Binder edits in a nanobody against a DUF427 domain-containing protein

The target was a DUF427 domain-containing protein: MTLTDKIKSIFKHDIQDSASSSKMSAKAVVNGVVIAETDRYEKVEGNVYFPPESLKSDYFKTTETHTACPWKGLASYYTIDIGDGNPLVDAAWYYPEPKPAASNITGYVAFYKNKVQITA

The starting nanobody, numbered sequentially rather than by an antibody scheme, was: QVQLVESGGGLVQPGGSLRLSCAASGFTFSEYNMNWVRQPPGKGLEWVSDIDPDGSDTTYVDSVEGRFTIIRDNDKKMVYLQMTSLKTEDTAVYYCAKDHRPGYGGSWDHEGQGTQVTVSS

Folding the sequences together gives this model.
Amino acid sequence: MTLTDKIKSIFKHDIQDSASSSKMSAKAVVNGVVIAETDRYEKVEGNVYFPPESLKSDYFKTTETHTACPWKGLASYYTIDIGDGNPLVDAAWYYPEPKPAASNITGYVAFYKNKVQITA
Amino acid sequence: QVQLVESGGGLVQPGGSLRLSCAASGFTFSEYNMNWVRQPPGKGLEWVSDIDPDGSDTTYVDSVEGRFTIIRDNDKKMVYLQMTSLKTEDTAVYYCAKDHRPGYGGSWDHEGQGTQVTVSS
């Protein structure tokens, strides 16, 4: 277990076997609308990362915003738009090609908690 | 320009305590999630802890939870890491790091020289 790829899932979590925990599902909600829901997620640096297949894809629009992280790689962003006239610009990020230490979140999506309600 | 200046490292015995400080300038400090990260000898960077802009939400890597406390002072533009029950595996250069975007915790980088913490019997 590398130090960086298991930050919130240290070996007592036994990092690989929590993927099947269906009772502790994670949800992302904007103004009462569920935009992602999964019983399989990763926690990294205090953020809940959702598998790409758990997104309700019609609410997500890719943007040209990118930021570089020294251990995770280049982050890409989504704008979230639930059709209420108030799109949340760049309110989610993901790493399509993360560095090896962050390979467990390849394509997984995390949300800015001041814009999206997250429960896990 | 962003500047982050770390201090407070030193040599300490196992079980000991240290408090690290980070002085920040060149950005609106109170708008940003701040992090402590570390680089053990011969290894890559490891994220340690972060703190939300108003100081209300903190998170830690499991190996330090219960032993380290991150604190910020937005008036003084300071971040601290209070370390207790130190172990030899905590030996590293410690950096503070600013998230790239305001109010967000997804992507960060470090700018300073870091401060050396050595835990040795």

All structures and binding effects here were predicted by computation, not measured.

1. The first mutant, p.Ser107Asp in the binder's CDR3 loop, was predicted to weaken binding. The edit replaced a small neutral hydroxyl with a carboxylate. Neither this mutant nor the starting design could be placed reliably on the target, so no contacts explained the difference. The starting design remained the baseline.

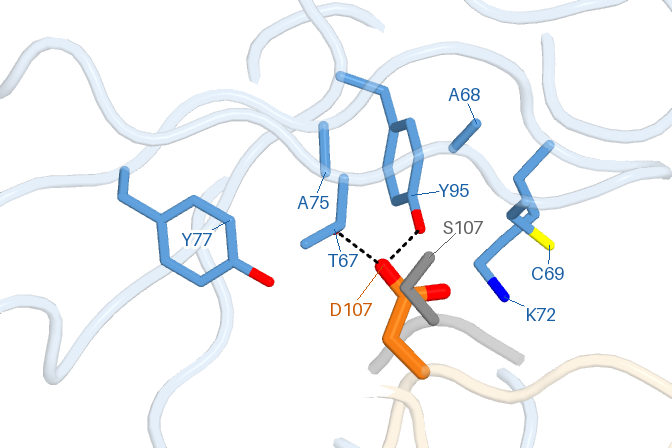
The p.Ser107Asp site, with the old side chain gray, the new one orange and target residues, including Thr67, Cys69 and Tyr95, blue. The close-ups each come from a single predicted structure, whose polar contacts are dashed; the description keeps to bonds found in a majority of the models.

2. Also in CDR3, p.Tyr104His was predicted to strengthen binding greatly. The binder now took up a defined position, with its His104 just brushing target Glu45, Asn47, Trp93 and Tyr112. Because those contacts were so light, the benefit may have come from fitting a smaller polar ring where tyrosine had been too bulky. This mutant became the baseline.

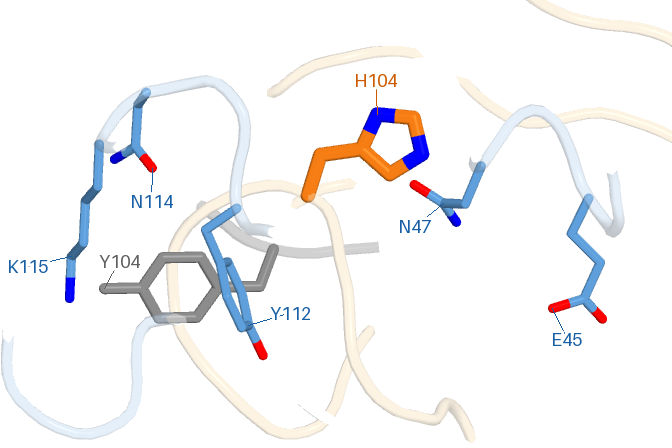
The p.Tyr104His edit beside target Glu45, Asn47, Tyr112 and Asn114.

3. With p.Trp108Leu, predicted binding weakened sharply. Binder Trp108 had hydrogen-bonded to target Glu45 while resting against Glu45, Cys69, Pro70 and Trp71. Leucine kept the hydrophobic character but offered neither the indole NH nor its broad, flat face, which probably explained why no reliable complex emerged. Tryptophan was kept.

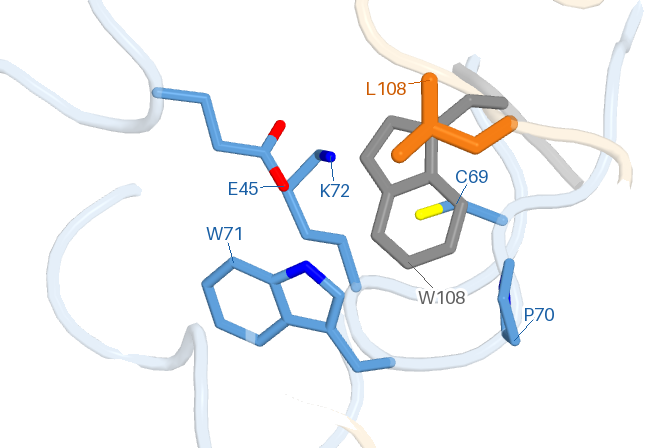
The p.Trp108Leu edit, overlaid on the baseline complex near target Glu45, Pro70 and Trp71.

4. At the end of the binder's CDR2, p.Thr59Asn was predicted to strengthen binding. Threonine had only grazed target Gly46, whereas the longer asparagine packed against it. Farther away, binder His104 gained hydrogen bonds to target Asn47 and the Glu45 backbone, while the backbone of binder Gly105 lost one to target Tyr112. A closer fit at this edge may thus have reseated CDR3. The edit joined the baseline.

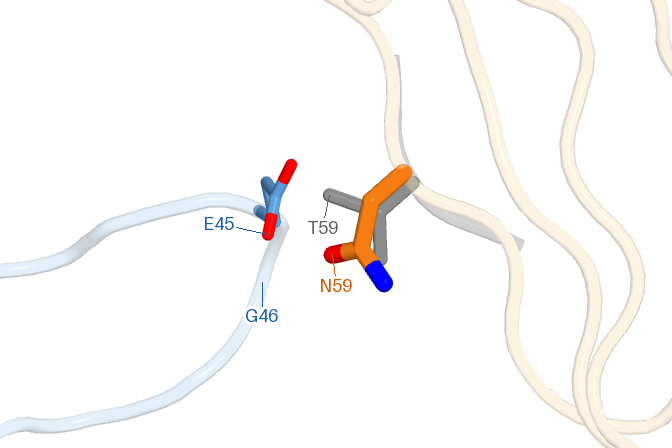
The p.Thr59Asn edit next to target Glu45 and Gly46.

5. Together, p.Ser56Thr, p.Asn59Thr and p.Ser107Asp were predicted to weaken binding greatly. Binder Ser56 had made no lasting target contact, but Asn59 had packed against target Gly46. Binder Ser107 had nestled against target Thr67 and Cys69, hydrogen-bonding to Thr67 and the Ala68 backbone. The mutant had no dependable placement, the loss could not be divided among its edits, and none was kept.

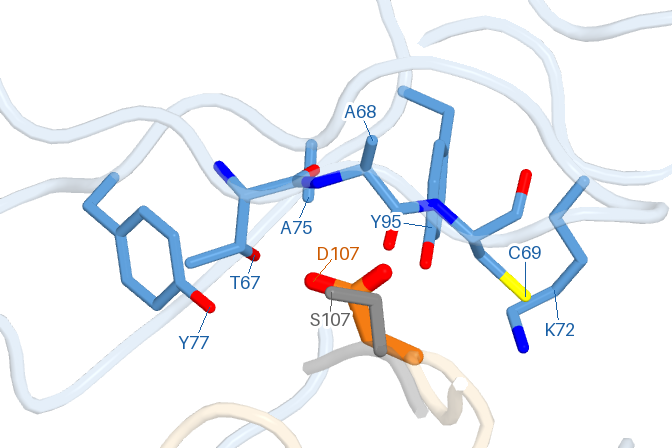
The p.Ser107Asp edit, overlaid on the baseline complex near target Thr67, Ala68 and Cys69.

6. Combining p.Ser56Thr, p.Thr58Ser and p.Ser107Asp also weakened predicted binding severely, leaving the binder's position uncertain and the baseline unchanged. Binder Asn59 was intact this time, and neither Ser56 nor Thr58 in CDR2 had touched the target consistently. Suspicion therefore fell on the loss of binder Ser107, although this mutant did not isolate it.

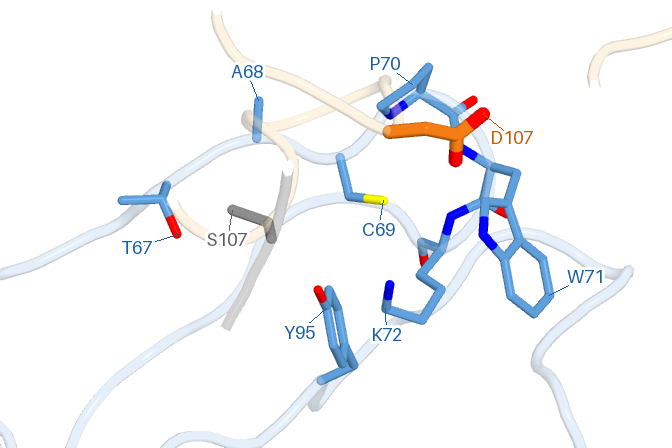
An overlay of p.Ser107Asp among target Thr67, Ala68, Cys69 and Lys72.

7. The CDR3 edit p.Asp109Pro was predicted to weaken binding markedly and was dropped. Binder Asp109 had leaned on target Pro70, and with proline in its place no convincing complex was found. Proline removed a backbone NH and restricted backbone rotation, so it may have distorted the turn that presented the neighbouring binder Trp108.

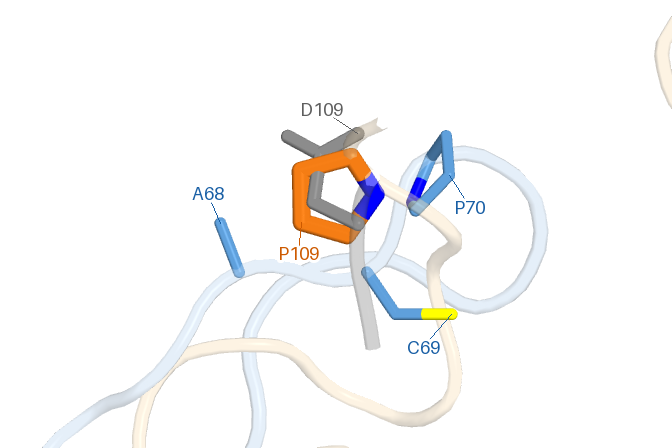
An overlay of p.Asp109Pro beside target Ala68, Cys69 and Pro70.

8. A mutant carrying p.Pro102Tyr, p.Gly106Tyr and p.Trp108Met showed greatly weakened predicted binding and no settled orientation. Binder Pro102 had skimmed target Tyr112, and the backbone of binder Gly106 had hydrogen-bonded to target Tyr95. The added rings may have crowded the loop, while methionine could not reproduce tryptophan's hydrogen bond to target Glu45. Any of these could have mattered, and all were discarded.

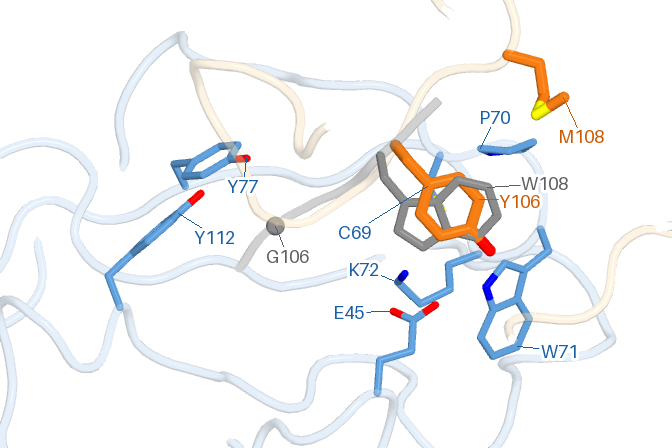
An overlay of p.Trp108Met and p.Gly106Tyr near target Glu45, Pro70, Trp71 and Tyr112.

9. Tested alone on the current baseline, p.Ser107Asp was predicted to weaken binding greatly, and the binder could no longer be positioned with confidence. This edit was therefore sufficient for a loss like those of mutants 5 and 6. In this background, the snug site that serine occupied by target Thr67, Ala68 and Cys69 apparently did not accommodate a larger, charged group. Serine stayed.

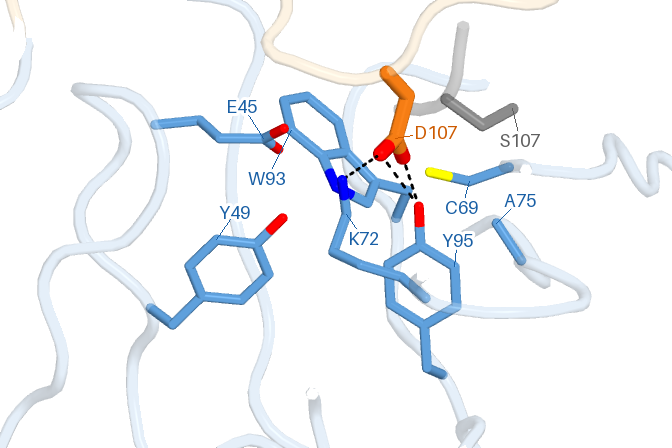
The p.Ser107Asp edit with target Glu45, Cys69, Lys72 and Tyr95.

10. Predicted binding weakened steeply with p.Arg101Ile, near the start of CDR3. Binder Arg101 had packed against target Thr67 and Tyr77, formed a salt bridge with Asp90 and hydrogen-bonded to that residue's backbone. Isoleucine preserved only the packing. Elsewhere, binder Ser107 lost its packing and His104 its bond to the target Glu45 backbone, although the binder Gly106 backbone gained one to target Lys72. Arginine's polar contacts seemed to outweigh any repulsion from nearby target Lys115, and it was retained.

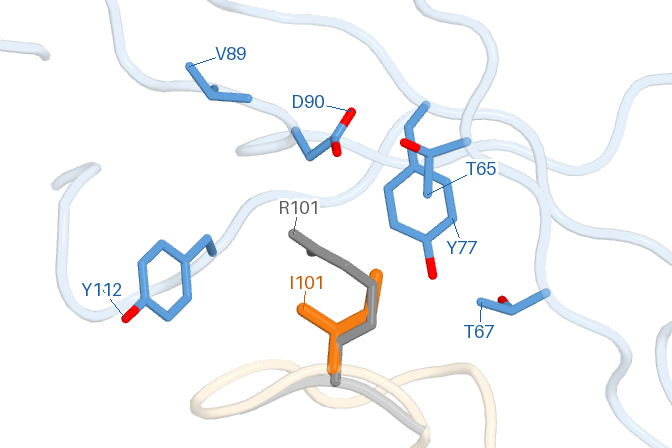
The p.Arg101Ile edit facing target Thr67, Tyr77 and Asp90.

11. The set p.Arg101Ser, p.Ser107Ile and p.Asp109Pro was predicted to weaken binding drastically and was not carried forward. Serine could not replace arginine's salt bridge to target Asp90, isoleucine had no hydroxyl to offer target Thr67, and the proline had already been costly alone. With no trustworthy model of the complex, their separate shares remained unknown.

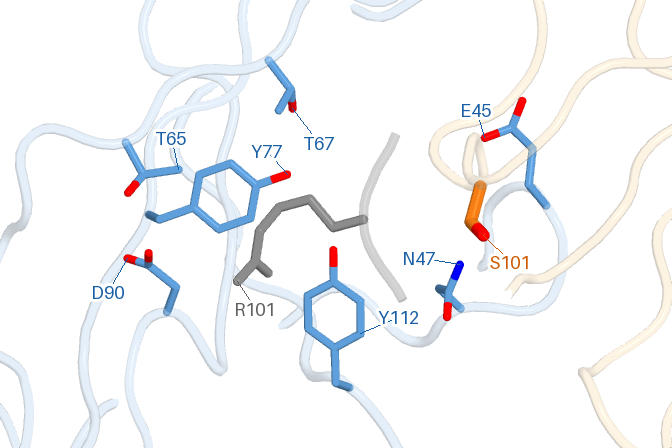
An overlay of p.Arg101Ser near target Thr67, Tyr77 and Asp90.

12. The edit p.His104Phe weakened predicted binding by a wide margin and left the binding mode unresolved. Binder His104 had hydrogen-bonded to target Asn47 and the Glu45 backbone, which a phenyl ring could not do. Since tyrosine had also fared poorly here, the position seemed to favor the small size and ring nitrogens of histidine over aromatic character alone. Histidine remained.

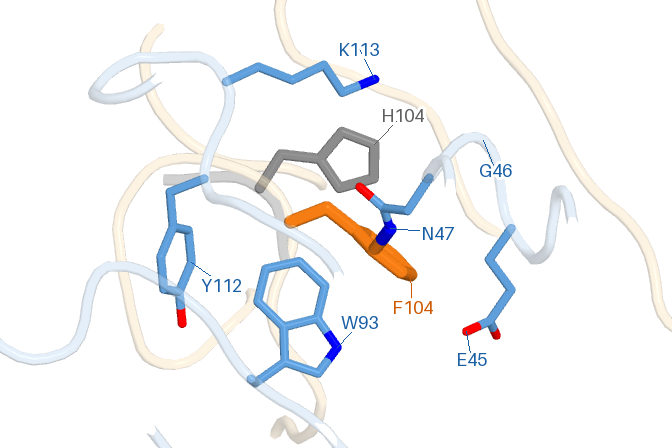
The p.His104Phe edit among target Glu45, Asn47, Tyr112 and Lys113.

13. One residue along, p.Gly105Tyr was predicted to weaken binding greatly. Binder Gly105 had lain in light contact with target Asn47, Trp93 and Tyr112, and the mutant found no clear seat on the target. Light contact did not necessarily mean spare room, as the loop may have approached this surface only because it had no side chain there. Glycine was kept.

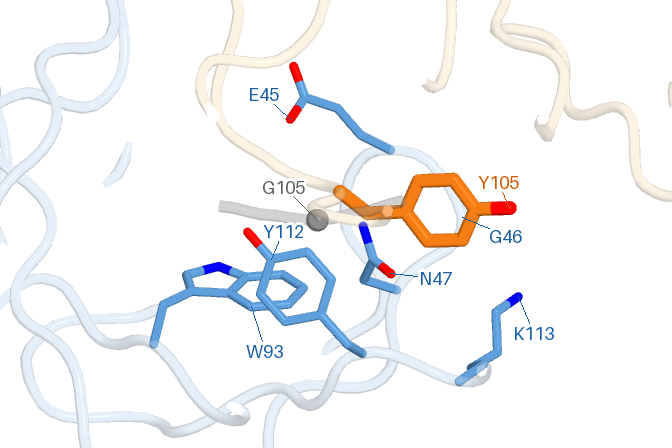
An overlay of p.Gly105Tyr against target Asn47, Trp93 and Tyr112.

14. A large weakening of predicted binding followed p.Gly103Asn, so the baseline stood. Binder Gly103 had only brushed target Tyr112 and Asn114, and the mutant's placement was unreliable, so contacts explained little. The loop may have needed glycine's backbone freedom to turn at this point.

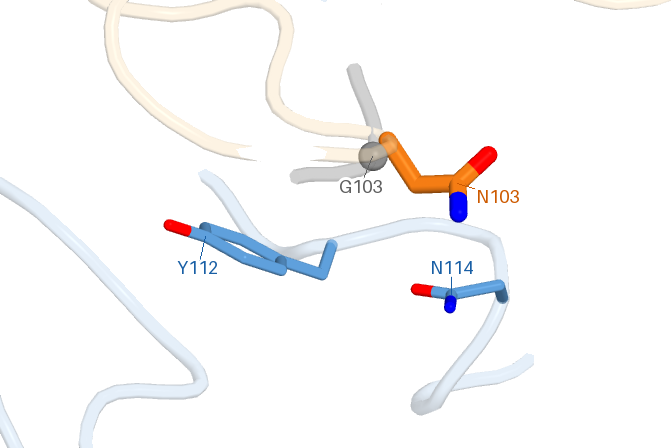
The p.Gly103Asn edit beside target Tyr112 and Asn114.

15. The combination of p.Thr58Ser, p.Asn59Thr and p.Gly105Ala was predicted to weaken binding greatly. Local contacts hardly changed: binder Ser58 stayed clear of the target, Thr59 packed against target Gly46, and binder Ala105 grazed the same residues as glycine had. However, binder Asp57 lost its salt bridge to target Lys113, and binder His104 its hydrogen bond to target Asn47. These indirect losses probably outweighed a new bond from the binder Gly106 backbone to target Lys72 and the separation of binder Arg101 from target Lys115. No single edit could be blamed, and none was kept.

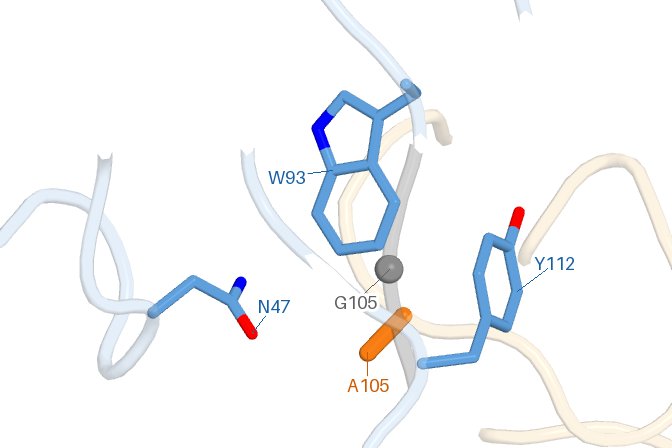
The p.Gly105Ala edit near target Asn47, Trp93 and Tyr112.

16. Made together, p.Asn33Asp, p.Asp50Ser and p.Ser107Asp were predicted to strengthen binding, and all entered the baseline. Binder position 33, in CDR1, made no steady target contact before or after, and position 50, at the start of CDR2, still only grazed target Glu45. Binder Asp107 hydrogen-bonded to target Thr67 and Tyr95 and packed against Cys69, giving up serine's bond to Ala68, while the binder Gly106 backbone released target Tyr95. Binder His104 left target Glu45 and Asn47, packed against Lys113, and bonded through its own backbone to Asn114 and the Lys113 backbone. Because p.Ser107Asp alone had been harmful, one or both companion edits evidently changed its effect. Removing a negative charge near target Glu45 was a plausible reason, but it was not tested separately.

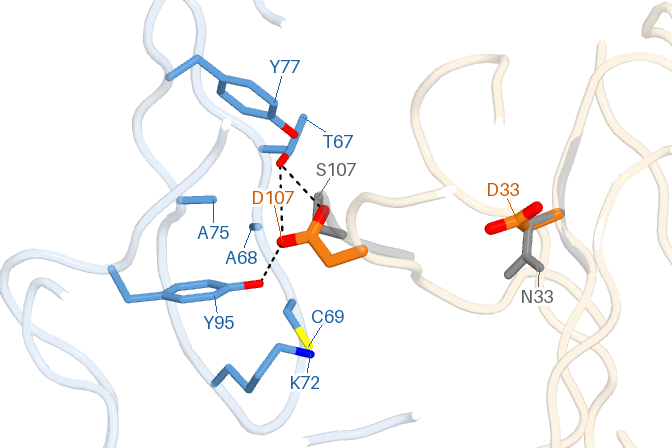
The p.Ser107Asp and p.Asn33Asp edits, with the earlier binder overlaid, and target Thr67, Cys69 and Tyr95.

17. In CDR3, p.Gly106Trp was predicted to weaken binding severely and was rejected. Binder Gly106 had lightly touched target Asn47, Trp93 and Tyr112, and with tryptophan there the complex became ill-defined. The indole probably crowded this surface or denied the loop a shape available to glycine.

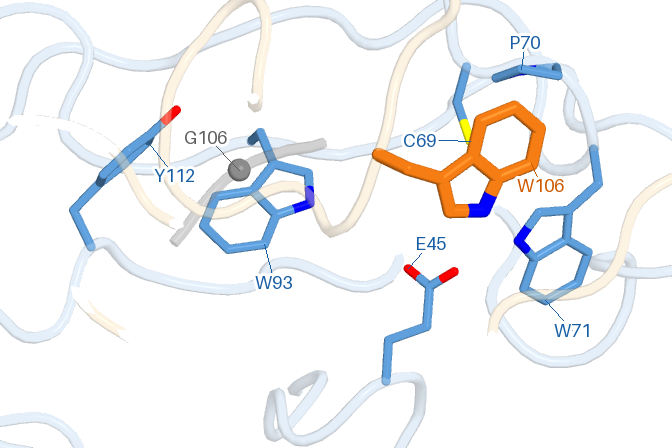
An overlay of p.Gly106Trp near target Glu45, Trp71, Trp93 and Tyr112.

The best design was mutant 16, which carried p.Asn33Asp, p.Asp50Ser, p.Thr59Asn, p.Tyr104His and p.Ser107Asp. Its interface was modelled with confidence, and it was predicted to bind far more strongly than the starting nanobody.

Its sequence was: QVQLVESGGGLVQPGGSLRLSCAASGFTFSEYDMNWVRQPPGKGLEWVSSIDPDGSDTNYVDSVEGRFTIIRDNDKKMVYLQMTSLKTEDTAVYYCAKDHRPGHGGDWDHEGQGTQVTVSS

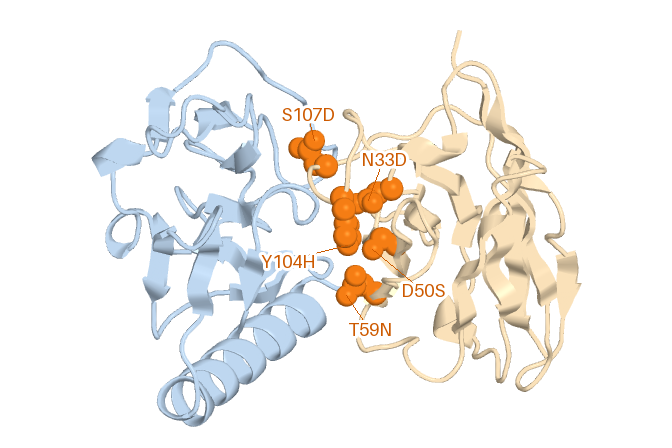
The whole final complex, with the target pale blue, the binder pale orange and side chains that differ from the start as orange spheres.

Against this target, the predictions favored an interface carried mainly by CDR3, using side chains that combined packing with polar bonds. At binder position 101 they favored arginine, which lay along target Thr67 and Tyr77 and bonded to Asp90 and Tyr112. At 108 they favored tryptophan, which covered target Cys69, Pro70 and Trp71 and bonded to Glu45. Histidine suited binder position 104, beside target Lys113 and Asn114. Binder position 107 called for a short hydrogen-bonding partner for target Thr67: serine, or aspartate when accompanied by the edits at 33 and 50.

Support came from binder Asp57 pairing with target Lys113, binder Asn59 on target Gly46, and binder His100 against target Thr67 and Ala68. Binder Leu45 and Asp109 rested on target Pro70, and binder Trp47 on target Glu45.

The predictions favored keeping the binder glycines at 103, 105 and 106. They disfavored larger aromatic rings at 104, proline at 109, purely hydrophobic replacements at 101 or 108, and aspartate introduced alone at 107.